Shaping a minibinder against an aldo/keto reductase

The target was an aldo/keto reductase from Actinomycetes, possibly a single domain of the protein. Its site consisted largely of beta strands, bordered by helices and loops, and the binder was a 64-residue minibinder. All structures and binding effects here were predicted from computer models of the interface, not measured.

Target sequence: PDDHEREALDGAFPALDELRSQGVIRSYGAGMNQSAMLTRFIRETDLDIVMCAGRYTLLDQGAADELLPAAAERGVSVAVAAVFNSGILATDRPPADARFDYAAAPDGLRARVEHIADIAAPYGVTVPQLAVQFPLRHPAVATVVLGAESATQITRNAALGAAVVPPELWQELEEAGLIS

Starting binder sequence: SDDEIKLKILEVDVKDKKGKVKKQPVQLFTPTPLRDDYYEAIAQMASDALSNGGQVNGIFAALN

In the starting model, the binder's second strand paired with the target backbone from Val144 to Ala148, and its third strand paired with target Arg26 to Gly31. The binder's first helix lay over target Ile49, Met51 and Ala79. Each mutant was made from, and compared with, the best design so far, called the baseline.

1. Binder Phe29 to Trp with Leu63 to Met was predicted to perform on par with the baseline. On the second strand, Trp29 kept the backbone hydrogen bonds but gave up target Val132, Leu146 and Asn157 while reaching Ala162. On the third, Met63 rested against target Ile25, which leucine had only grazed. Gains and losses may have cancelled, and neither substitution was kept.

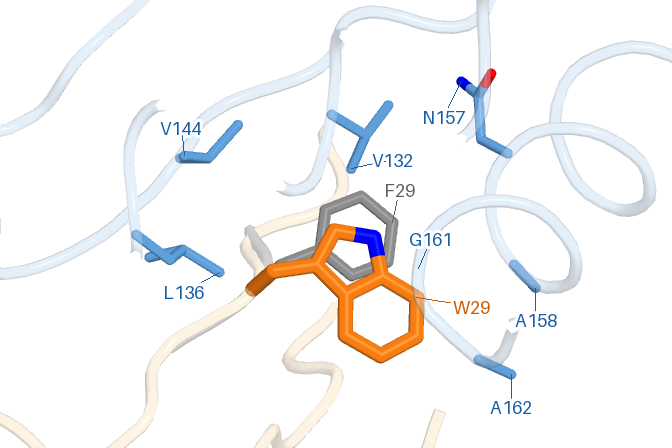
Binder Phe29 to Trp, with the old side chain gray, the new one orange and target residues, including Val132, Ala158 and Ala162, blue. In every panel, a dashed line is a polar contact in that particular model; some don't hold up in repeat predictions, and the text doesn't count them.

2. With binder Leu28 to Asn and Phe60 to Ala, predicted binding was essentially unaffected. Asn28 lost most of leucine's contact with target Val145, while Ala60 preserved the backbone hydrogen bond to target Gly29. Position 60 apparently worked through its main chain, which needs no aromatic ring to pair with a strand. The baseline stood.

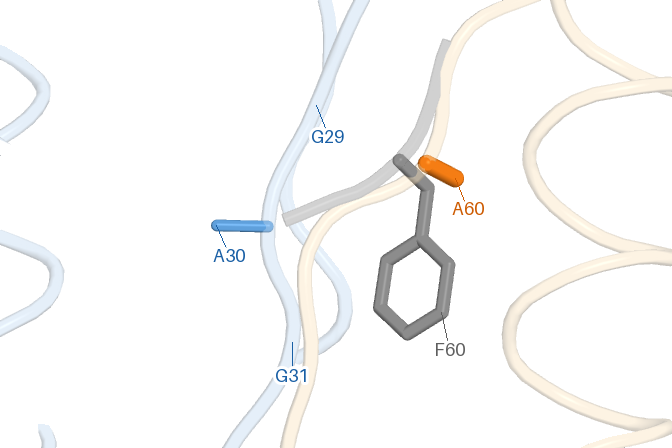
Binder Phe60 to Ala beside target Gly29, Ala30 and Gly31.

3. Binder Pro31 to Asn together with Ala46 to Thr left the modelled interaction about as strong as before. In the loop after the second strand, Asn31 replaced proline's nonpolar contact with target Leu136 by a hydrogen bond to that residue's backbone. Helical Thr46 reached target Val145, and binder Thr30 switched its hydrogen bond from target Thr143 to Ala142. The rearrangement brought no clear benefit and was not kept.

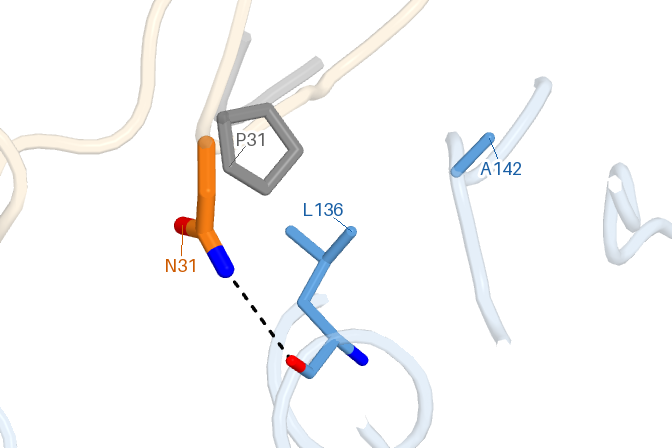
Binder Pro31 to Asn with target Leu136 and Ala142.

4. The computed outcome for binder Ala41 to Leu, relative to the baseline, was a gain. From the first helix, alanine had scarcely reached target Ile49, whereas leucine lay against Ser27, Tyr28 and Ile49. Binder Met45 also picked up target Gly29. The longer side chain probably filled space between the helix and the target's strands, burying more surface. This mutant became the baseline.

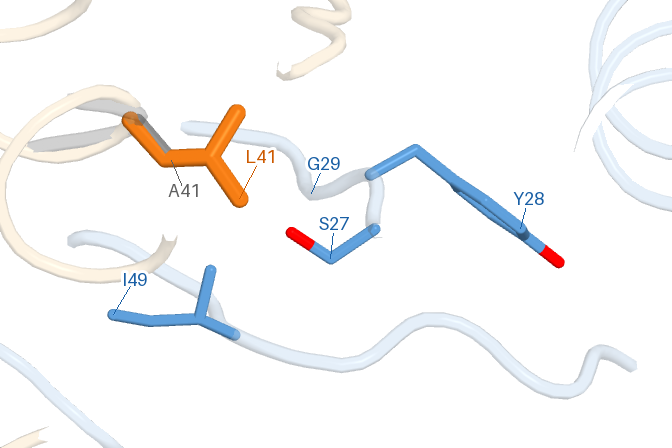
Binder Ala41 to Leu among target Ser27, Tyr28, Gly29 and Ile49.

5. Between the baseline and a mutant carrying binder Pro25 to Ala and Asn64 to Ser, neither was predicted to bind clearly better. Ala25 lost packing against target Ala148 but kept the strand hydrogen bond to it. Terminal Ser64 likewise shed packing against target Gly23 and Ile25 while still bonding to the backbone of Gly23 and Val24. The hydrogen bonds seemed sufficient at both places, and the baseline remained.

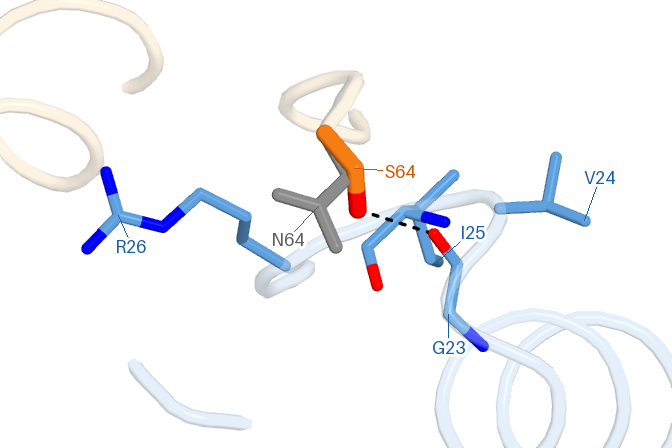
Binder Asn64 to Ser alongside target Gly23 through Arg26.

6. Under binder Tyr38 to Leu, recognition of the target was expected to continue much as before. The smaller helix residue held on to target Ile49 but no longer reached Asp48 or Ser77. Binder Arg35 formed a salt bridge with target Asp48, which may have compensated for the missing ring. Tyrosine was retained.

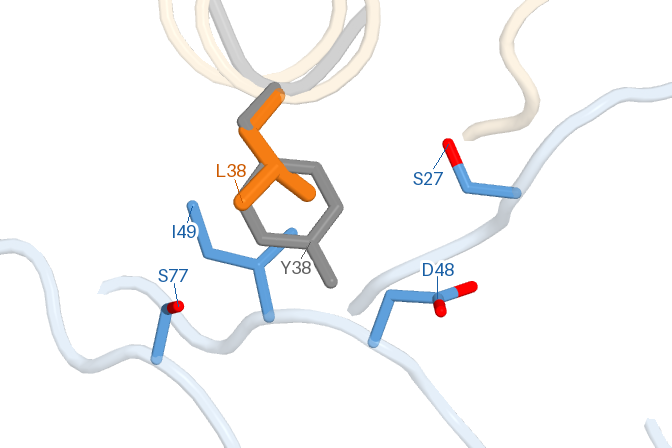
Binder Tyr38 to Leu near target Ser27, Asp48, Ile49 and Ser77.

7. The binder Val56 to Ile mutant performed on par with the baseline in the predictions. This loop residue still touched target Gly31 and Met32, lost Met51 and gained a hydrogen bond from its backbone to Asn33. Both side chains are branched and nonpolar, and the extra carbon seemed to offer little. The substitution was set aside.

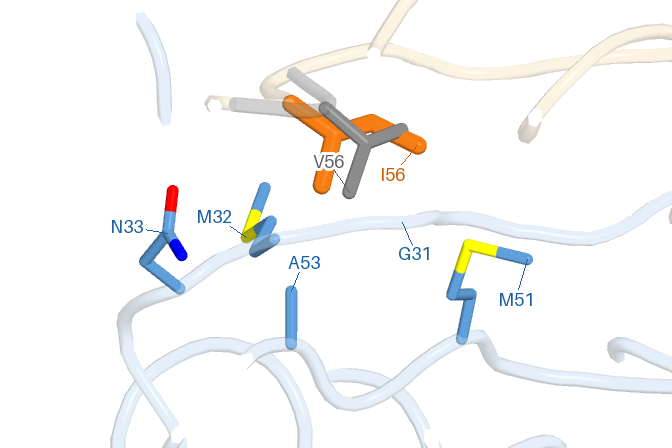
Binder Val56 to Ile with target Gly31, Met32, Asn33 and Met51.

8. As for binder Tyr38 to Phe, modelled binding was practically unchanged. Phenylalanine covered target Asp48, Ile49 and Ser77 just as tyrosine had. The two differ only by a hydroxyl group, so that group probably contributed little here. The baseline was kept.

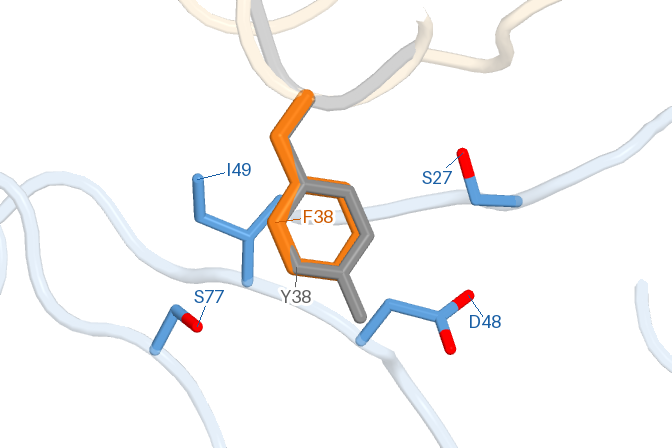
Binder Tyr38 to Phe beside target Asp48, Ile49 and Ser77.

9. Binder Ile42 to Trp weakened the predicted interaction. Isoleucine had sat on the helix face against target Ile49 and Ala79, and tryptophan added Met51, Ser77 and Thr143. Elsewhere, binder Phe29 lost target Val132. The bulky indole may have crowded the space between helix and sheet, since touching more residues need not mean fitting them better. Isoleucine stayed.

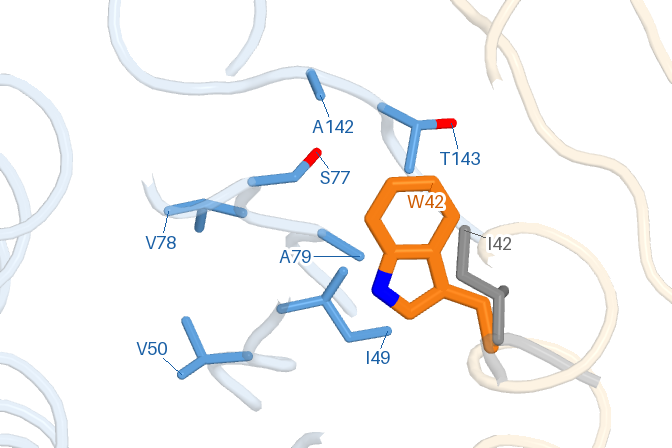
Binder Ile42 to Trp among target Ile49, Ser77, Ala79 and Thr143.

10. The predicted outcome for binder Arg35 to Glu was a wash. The loop arginine had been close to target Arg26, another positive charge. Glutamate removed that pairing but found no lasting partner on the target, suggesting that the repulsion had cost little. The charge reversal was not carried forward.

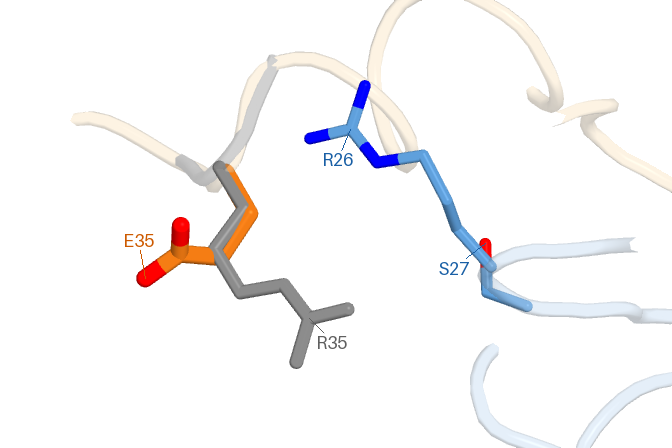
Binder Arg35 to Glu with target Arg26 and Ser27.

11. Of the baseline and the binder Leu41 to Gln mutant, neither emerged as the better predicted binder. Glutamine still lay against target Tyr28 and Ile49, and it hydrogen-bonded to Ser27 and the backbone of Gly29. A polar side chain could apparently fill this space too, provided its amide found partners. Leucine remained in the baseline.

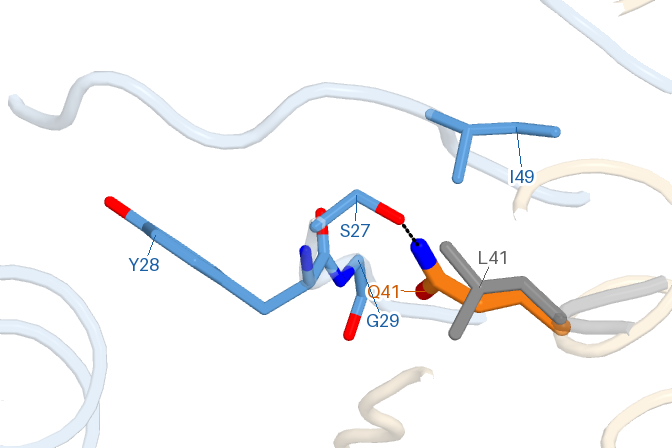
Binder Leu41 to Gln among target Ser27, Tyr28, Gly29 and Ile49.

12. After binder Gln27 to Tyr, computed recognition of the target continued largely unaltered. This second-strand residue kept its backbone pairing with target Leu146. Glutamine's hydrogen bonds to target Ile154 and Asn157 disappeared, while the ring spread over Ile154, Asn157 and Ala158. Polar bonding seemed to have been traded evenly for packing, and glutamine was retained.

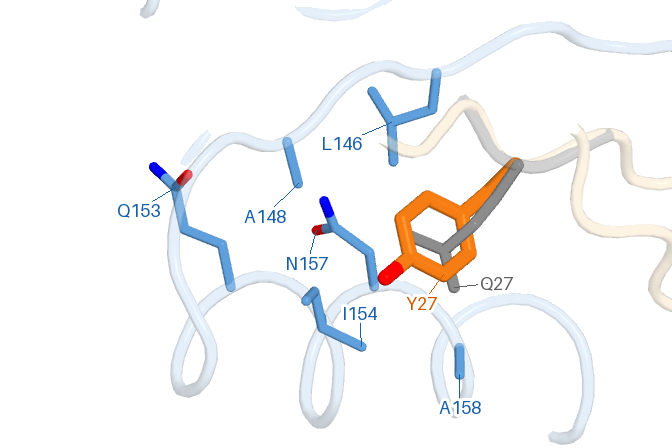
Binder Gln27 to Tyr near target Leu146, Ile154, Asn157 and Ala158.

13. The binder Ile59 to Val mutant was predicted to do about as well as the baseline. Shortening this third-strand side chain removed its contact with target Ala8 but preserved the one with Phe13, so the reach to Ala8 appeared dispensable. The baseline did not change.

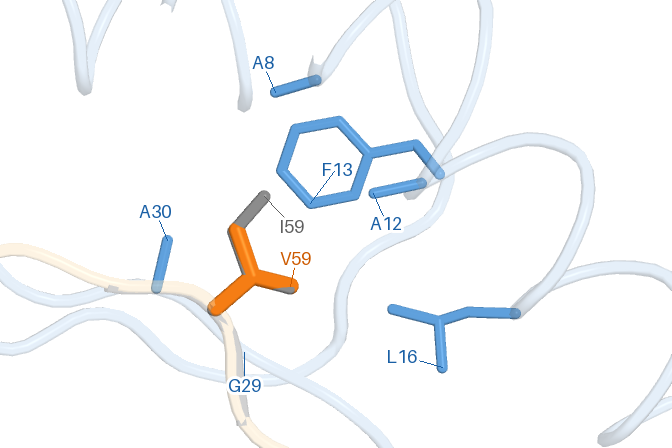
Binder Ile59 to Val with target Ala8, Ala12, Phe13 and Leu16.

14. When binder Val56 to Ile and Asn64 to Ser were combined, predicted binding stayed about level. Ile56 kept target Met51 this time and bonded through its backbone to Asn33. Ser64 lost asparagine's packing but added a hydrogen bond to the backbone of target Ile25. Such bonds may yield little when they merely replace bonds to water. The pair was not adopted.

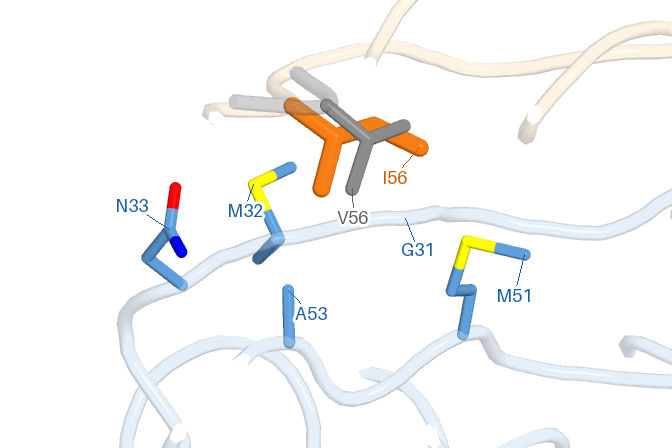
Binder Val56 to Ile beside target Met32, Asn33, Met51 and Ala53.

15. Binder Pro31 to Tyr with Asn64 to Ser strengthened the modelled interaction. Tyr31 leaned on target Leu136, as proline had, and Ser64 exchanged packing for hydrogen bonding along the backbone of target Gly23, Val24 and Ile25. Binder Ile5, Leu7 and Thr30 gained target Gln133, Ala158 and Ala142, respectively, but those shifts had also appeared in mutant 3 without benefit. Since earlier pairs containing Ser64 were neutral, the tyrosine ring was a plausible contributor, although neither substitution was tested alone. Both entered the baseline.

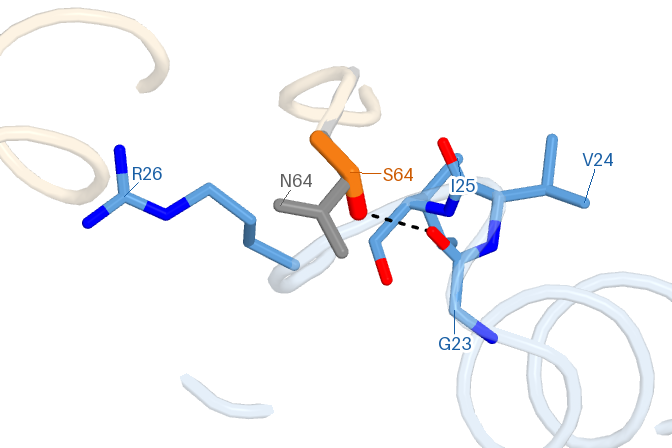
Binder Asn64 to Ser with target Gly23, Val24, Ile25 and Arg26.

16. For binder Leu34 to Phe with Leu41 to Phe, the computed outcome was a loss. Loop residue 34 touched target Thr143 in either form, while Phe41 kept Tyr28 and Ile49 but exchanged Ser27 for Gly29. Its helix neighbours, binder Tyr38 and Met45, lost target Ser27 and Gly29, respectively. A rigid ring at 41 may have disturbed the seating of the helix, though its effect could not be separated from that of Phe34. Both were discarded.

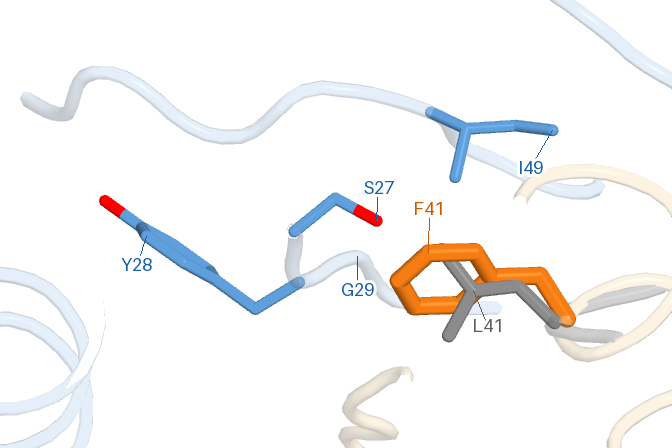
Binder Leu41 to Phe among target Ser27, Tyr28, Gly29 and Ile49.

The best design overall was mutant 15, carrying Pro31 to Tyr, Ala41 to Leu and Asn64 to Ser. It was predicted to bind better than the starting design, and its interface was modelled with confidence.

Final binder sequence: SDDEIKLKILEVDVKDKKGKVKKQPVQLFTYTPLRDDYYELIAQMASDALSNGGQVNGIFAALS

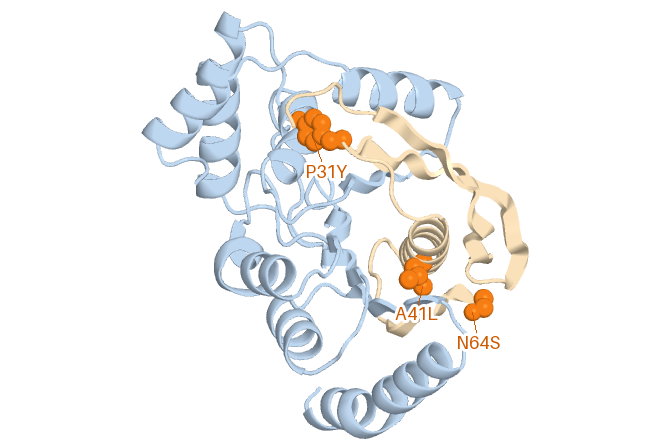
The final complex, with the target pale blue, the binder pale orange and the side chains that differ from the start as orange spheres.

For this target, the predictions favored a binder that paired two strands with the target's backbone and laid a mostly nonpolar helix face over the sheet around target Ile49. Binder positions 25, 27, 29, 58, 60 and 62 carried the pairing, which survived every side-chain change tried among them. On the binder helix, position 41 did best with a medium-sized side chain, leucine or glutamine, position 42 preferred isoleucine to tryptophan, and position 38 accepted tyrosine, phenylalanine or leucine. Valine and isoleucine served equally at binder positions 56 and 59, and Tyr31 and Ser64 were favored as a pair. The predictions argued against leaving alanine at 41 and against adding aromatic bulk in and beside the helix, whether as tryptophan at 42 or as phenylalanines at 34 and 41 together.